# Side-chain changes in a minibinder against an MmcB family DNA repair protein

Target, an MmcB family DNA repair protein: MKTDLTRQAEKCLWHYTNKMGVFGCFEVTIGWFGKERVDFMTYSTDNTIRCYEIKVTMADLKSSAKQTFLGDYNYLVVTNELWEKIQANPDLKWKYSNQGILIFSELRHNLGITSVKKAKKQNVTLGTRATVLESMVRSLNREVEKFYKVKPFWGLSEEAK

Starting binder: SRRRRRLFRELAIALWRAQVWMQRFLALRAAGAPGSEIEDAFDQLVAYTKRAQSTFRQLKEEL

The predicted pose of the binder on its target:
């Protein structure tokens, strides 16, 4: 179950990234291991992949769970408080040295994000790009399927029909 | 290759356009728009979703 703070970060991310030529997906599963899941990922028409990981607690920041920073640019999405704690901790500062830092608004009516550190560009192989796009197409298909509850639109329609 | 680069771009466009139509579909539904407008938006979402699937299939053949 997602916390209210995590939901707020997701709303801010969507608002921040919903621009011309940018496709965004939440909770993108990469591979078949189930532990490679990106909180939010975008693919732009200029072929730029951006990955966003939401961290709202110190436990999230210190977790040894696999992190899927596989984009051309990769970001942490954090509160201002958490960013201050990262800057005060040399081990965390080093751990996230290559990721950009985005601070999201904790106020429900404010969807703002402030970039406080730029992401370093990472080389992304052609195979990784194909895998990301496969996962995104699959995710899109699953979202469309949710609207076919009792009225499948892909079967024989009454018109073609 | 030039074809492969084109397919990556075409796929990204199809995904983005599907997202635009999904947002429009949801907004029309929330506003209580006429059923025909809601269905037209959904048909566009499906069309671009199918285009994304087809384009990705072609891209896999180039890899």
């Amino acid at each position: 179950m997602k916390t209210d703070l995590t939901r707020q970060a997701e709303k801010c991310l969507w608002h921040y990234t919903n621009k011309m030529g940018v496709f965004g997906c939440f909770e993108v599963t990469i591979g078949w291991f189930g532990k490679e899941r990106v909180d939010f990922m975008t693919y732009s028409t200029d072929n730029t992949i951006r990955c966003y990981e939401i961290k709202v607690t110190m436990a999230d920041l210190k977790s040894s769970a696999k992190q899927t920073f596989l984009g051309d640019y990769n970001y942490l999405v954090v509160t201002n408080e958490l960013w201050e704690k990262i800057q005060a901790n040399p081990d965390l500062k080093w751990k996230y040295s290559n990721q950009g830092i985005l601070i999201f608004s904790e106020l429900r009516h404010n969807l703002g994000i402030t970039s406080v550190k730029k992401a370093k560009k990472q080389n992304v192989t052609l195979g990784t790009r194909a895998t990301v796009l496969e996962s995104m197409v699959r995710s899109l298909n699953r979202e469309v399927e949710k609207f076919y509850k009792v009225k499948p639109f892909w079967g024989l329609s009454e018109e073609a029909k | 290759s030039r074809r492969r680069r084109r397919l990556f771009r075409e796929l990204a466009i199809a995904l983005w356009r599907a997202q635009v139509w999904m947002q429009r579909f949801l907004a029309l539904r929330a506003a209580g728009a006429p059923g025909s407008e809601i269905e037209d938006a959904f048909d566009q979402l499906v069309a671009y979703t199918k285009r994304a699937q087809s384009t990705f299939r072609q891209l896999k053949e180039e890899l």

All structures and binding outcomes described here are computed, not measured.

## Round 1: L15M

L15, in the binder's first helix, packs against target F23 and V137. Methionine in its place is predicted to improve binding greatly. M15 keeps those partners and adds target Y43 and M136, while binder F8 gains a backbone hydrogen bond to Y43. The longer, unbranched side chain probably fits this hydrophobic patch better. This design becomes the reference, the best so far, on which further changes are made.

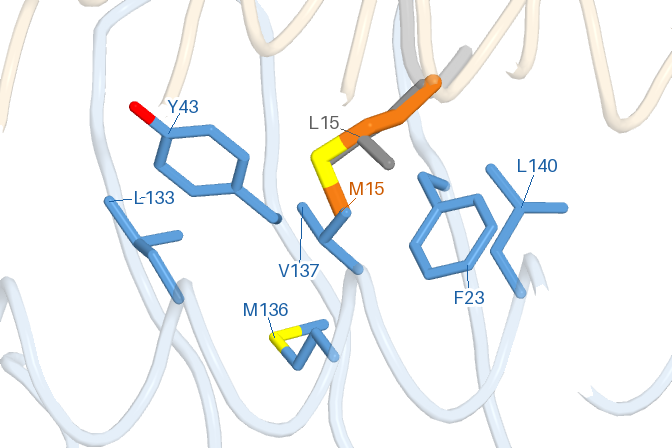
L15M near target F23, Y43, M136 and V137, with the old side chain gray, the new one orange and target residues blue. Here and below, any dashes link polar atoms that lie close in one sampled model; some don't hold up in repeat predictions, and the text doesn't count them.

## Round 2: A18L

One helical turn along, binder A18 rests against target L140. With leucine here, predicted affinity is far lower, and no reliable bound arrangement emerges. The site may have too little room for a bulky, branched side chain.

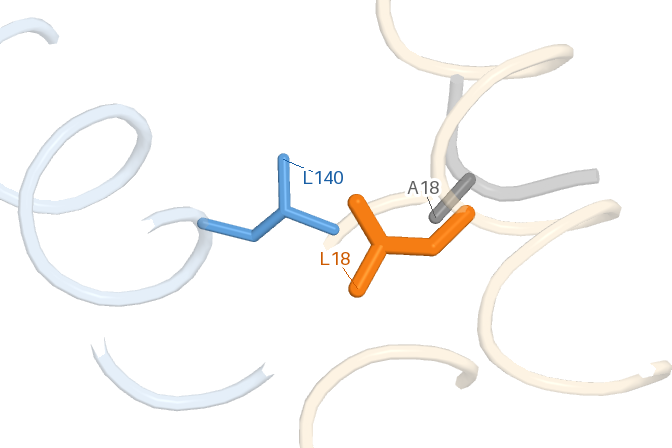
A18L beside target L140.

## Round 3: A12K+F42Y

Binder A12 touches target Y43 and T45, while F42, in the binder's second helix, lies against target V144, F147, Y148 and W154. The pair comes out far behind in the prediction, with the binder's placement uncertain. Lysine may crowd a close contact, or tyrosine's hydroxyl may suit the hydrophobic patch poorly; this round cannot separate them.

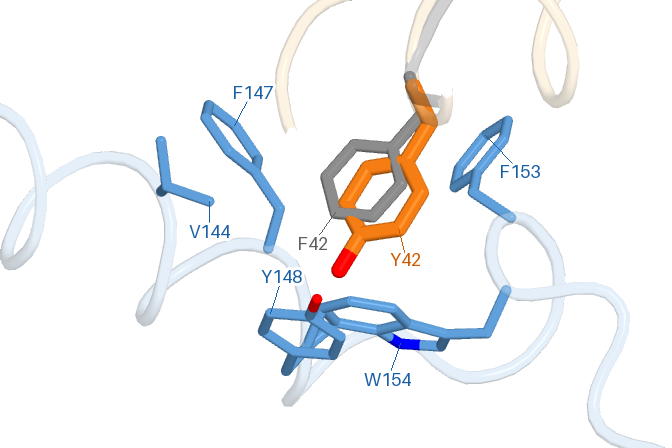
F42Y, laid onto the earlier design's pose, near target V144, F147, Y148 and W154.

## Round 4: F56Y

F56, in the binder's second helix, packs against target A130, L133 and E134. Adding a hydroxyl is predicted to impair binding severely. Y56 retains only E134, and binder I38 loses target F153. The polar group probably draws the ring away from its nonpolar partners.

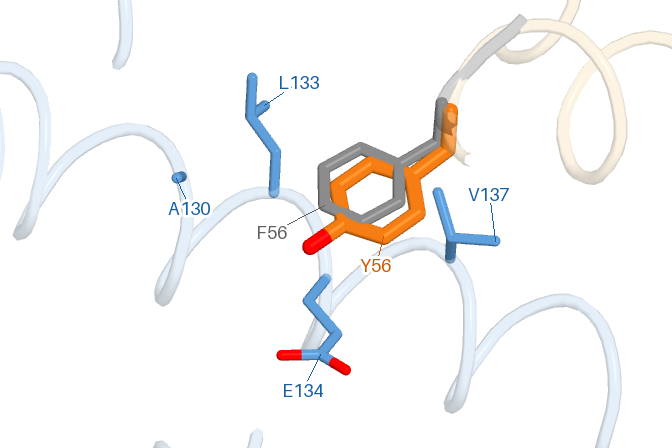
F56Y near target A130, L133 and E134.

## Round 5: R9F+I38L

Binder R9 only grazes target T45, and binder I38 touches target F153. Predicted affinity is essentially unchanged by the pair. F9 settles against T45, while L38 has no consistent partner. The gain and loss may cancel, or both may matter little. Neither change is kept.

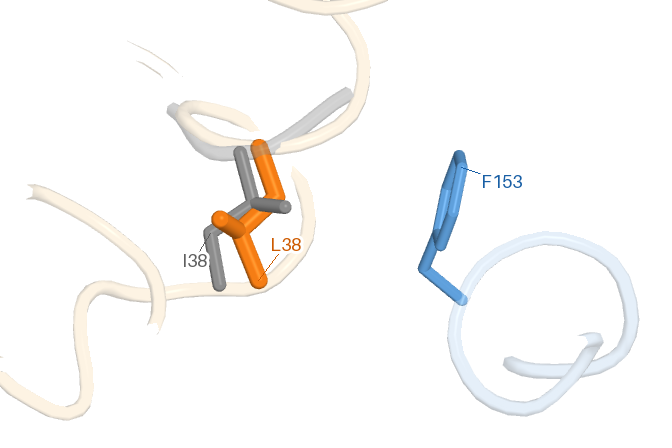
I38L beside target F153.

## Round 6: L63V

The binder's last residue, L63, meets target L126. Valine comes out behind in the prediction. It retains L126 and adds target A130; elsewhere, binder V46 gains target Y148 and binder I38 loses target F153. These contacts do not readily explain the decline.

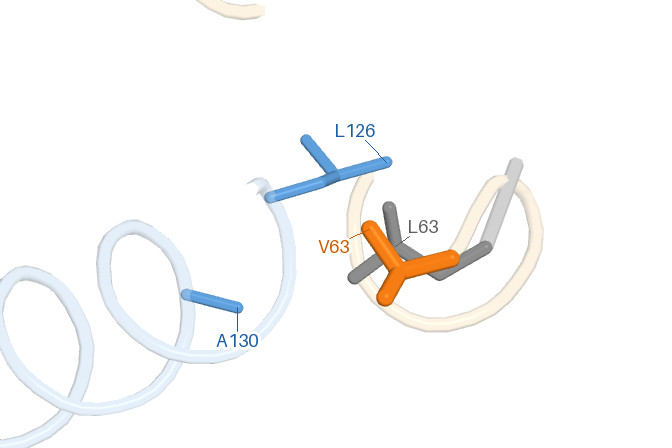
L63V near target L126 and A130.

## Round 7: F8Y+M15L

Binder F8 packs against target N47, L126, R129 and L133, and binder M15 against target F23, Y43, M136 and V137. Together the changes are predicted to impair binding greatly. L15 loses M136 and V137. Y8 keeps the backbone hydrogen bond to Y43, but both it and binder R4 lose L126. Undoing round 1 probably accounts for some of the drop, leaving tyrosine's share unknown.

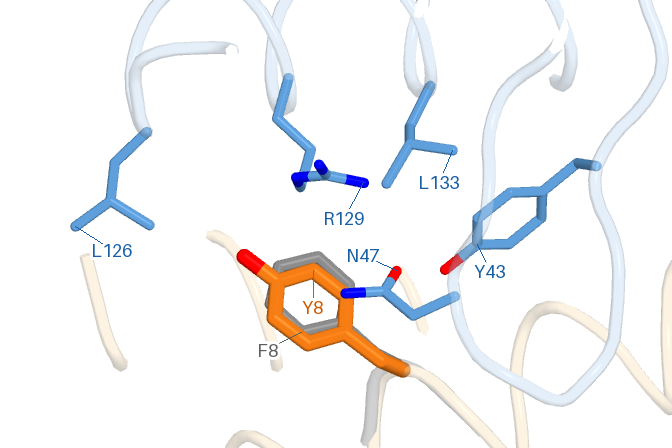
F8Y among target Y43, N47, L126, R129 and L133.

## Round 8: Q19V

Binder Q19 hydrogen-bonds to the backbone of target V22 and G24 and packs against target W14 and F23. Predicted affinity is much lower with valine. V19 touches only F23, and binder Q23 loses its hydrogen bond to target N18. A short hydrocarbon cannot replace glutamine's amide, so the target's strand probably loses an important polar anchor.

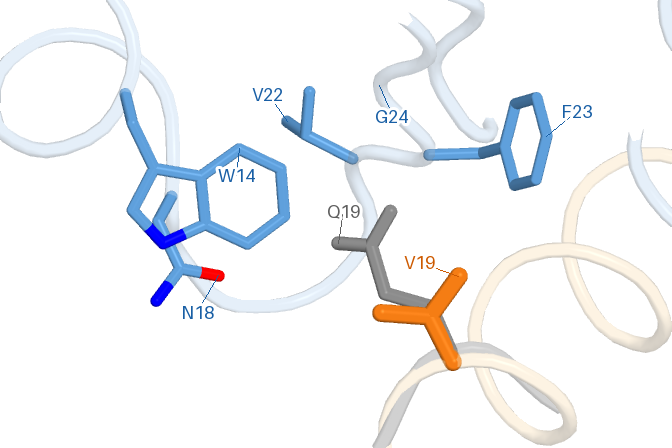
Q19V near target W14, V22, F23 and G24.

## Round 9: A12Q+W16L

Binder A12 sits against target Y43 and T45, and binder W16 covers target M20, G21 and V22. This variant falls far behind in the prediction and has no dependable docked position. Crowding by glutamine, loss of tryptophan's broad ring, or both could be responsible.

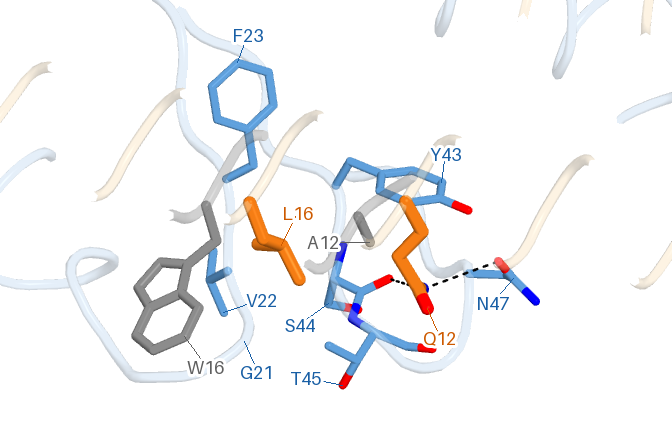
A12Q+W16L near target G21, V22, Y43 and T45.

## Round 10: A18Q

Binder A18, against target L140, now becomes glutamine. The change is predicted to impair binding. Q18 still touches L140, but binder M15 trades target V137 for L140. Taken with round 2, this suggests a tight site, where flexible glutamine fits more easily than leucine but still disturbs its neighbor.

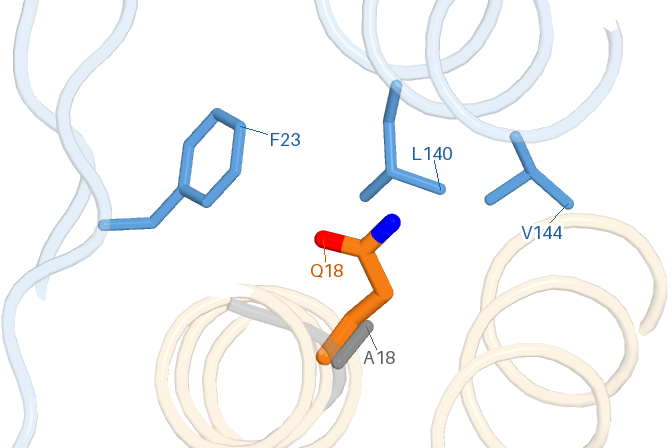
A18Q near target F23, L140 and V144.

## Round 11: F42Y+Q53K

Binder F42 contacts target V144, F147, Y148 and W154, while Q53, further along the same helix, hydrogen-bonds to target N141. The pair comes out ahead in the prediction and becomes the reference. Y42 keeps only F147, and K53 packs against N141. Tyrosine's reduced packing makes lysine the likelier source of the gain, though neither is tested alone. That tyrosine is tolerated here also casts suspicion on A12K in round 3.

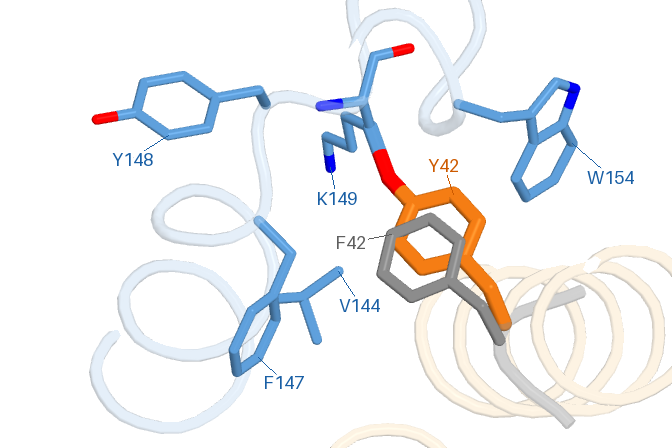
F42Y near target V144, F147, Y148 and W154.

## Round 12: R5E+Y42F

R5, near the binder's N terminus, has no lasting target contact, and binder Y42 touches target F147. With both changed, predicted affinity is higher, and both are carried into the new reference. E5 likewise has no regular partner, but F42 packs against target V144, F147, Y148, F153 and W154. Restored hydrophobic packing is a plausible cause, although glutamate could also help by easing charge repulsion in this arginine-rich stretch of the binder.

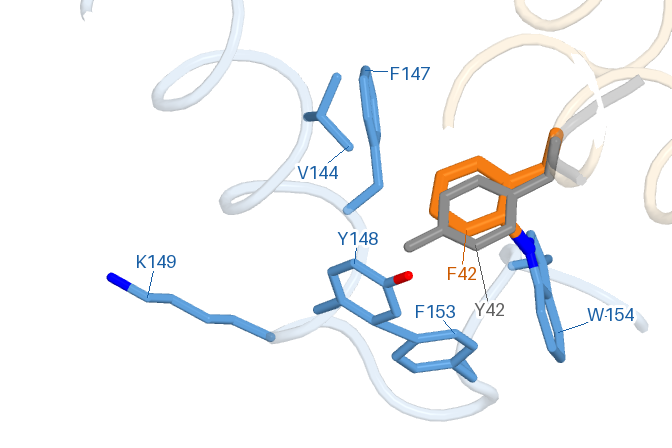
Y42F among target V144, F147, Y148, F153 and W154.

## Round 13: D43M

D43, in the binder's second helix, makes no persistent contact with the target. Methionine leaves predicted binding about the same and is not kept. It finds no stable partner either, which probably explains why swapping a charge for a nonpolar group matters so little.

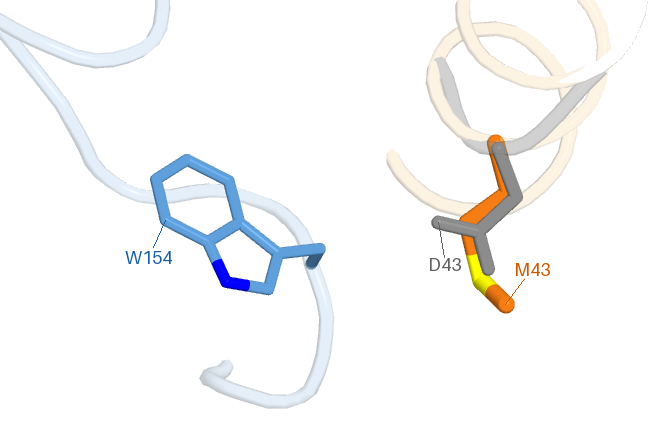
D43M with target W154.

## Round 14: F42T+F56L

Binder F42 lies against target V144, F147, Y148, F153 and W154, and binder F56 against target A130, L133 and E134. Replacing both rings is predicted to impair binding. T42 touches only target L156, while L56 keeps E134 and exchanges its other partners for target V137. The smaller side chains probably cover these patches less well, though their separate costs are unknown.

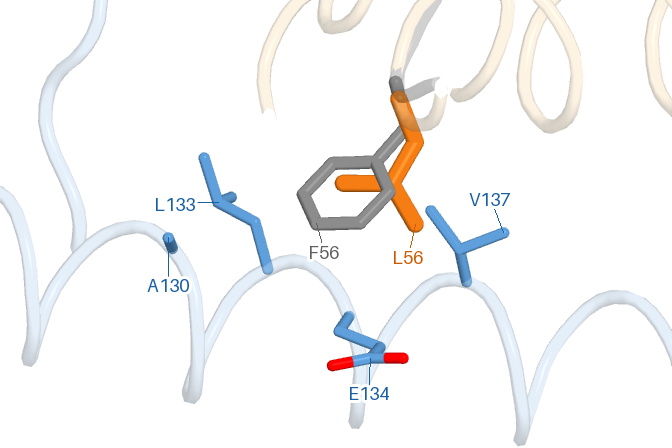
F56L near target A130, L133, E134 and V137.

## Round 15: A12Y+M15W

Binder A12 contacts target Y43 and T45, and nearby M15 fits against target F23, Y43, M136 and V137. Predicted affinity falls sharply with the two aromatic replacements, and the binder cannot be placed with confidence. Either large ring might hold the first helix away from the target.

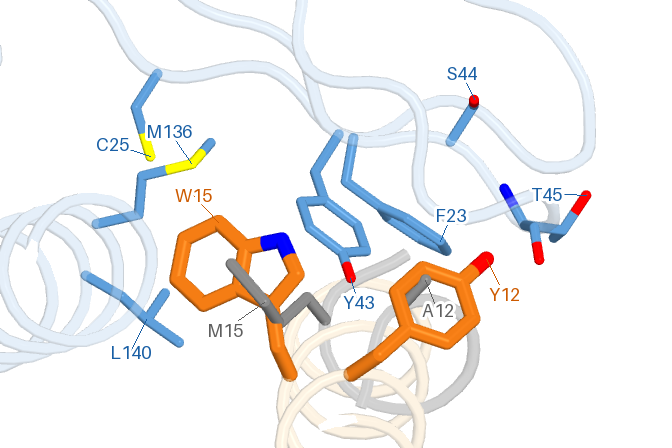
A12Y+M15W near target F23, Y43, T45 and M136.

## Round 16: W16Y+R29F

Binder W16 spans target M20, G21 and V22, while binder R29 brushes target F147 and W154. The variant comes out behind in the prediction. Y16 keeps the same partners, and F29 makes no sustained contact. Tyrosine may cover less surface, or phenylalanine may be left exposed to water, but the contacts do not settle the cause.

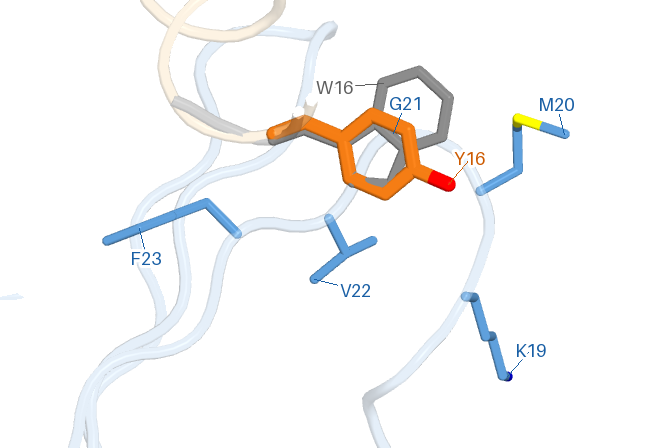
W16Y beside target M20, G21 and V22.

## The final design and what the target wants

The best design is the reference from round 12, which carries R5E+L15M+Q53K and comes out far ahead of the starting binder in the prediction.

Final binder: SRRRERLFRELAIAMWRAQVWMQRFLALRAAGAPGSEIEDAFDQLVAYTKRAKSTFRQLKEEL

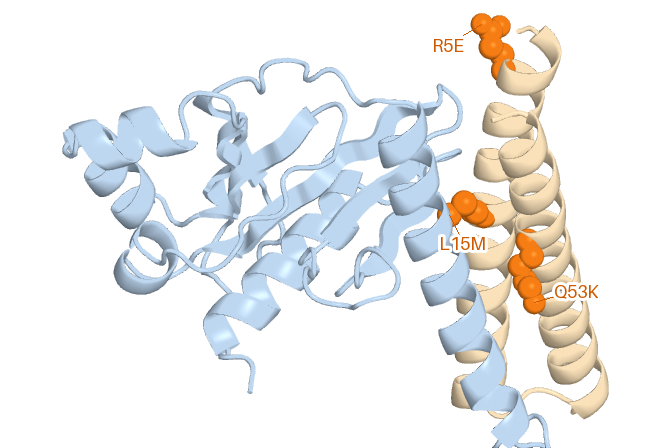
The final complex, with the target pale blue, the binder pale orange and the side chains that differ from the start as orange spheres.

On the binder's first helix, the predictions favor flexible, hydrophobic methionine at 15, against target F23, Y43, M136 and V137, and glutamine at 19, whose amide bonds to the target's strand backbone. Small alanine is favored at 18, facing target L140. It probably suits 12 too, although every larger replacement there comes with a second change. F8 and W16 supply broad aromatic contacts and appear worth keeping, with the same caveat.

On the second helix, the predictions favor phenylalanine at 56, against target A130 and L133, and probably at 42, against the aromatic cluster around target F147. Lysine appears to suit 53, where it hydrogen-bonds to target N141 in the final model, and binder K60 forms a salt bridge with target E134. At the binder's end, leucine is preferred to valine at 63.

The predictions argue against added bulk where the first helix lies close to the target, against losing the amide at 19 and against a hydroxyl on the ring at 56. Hydrophobic groups that find no target partner bring no evident predicted benefit.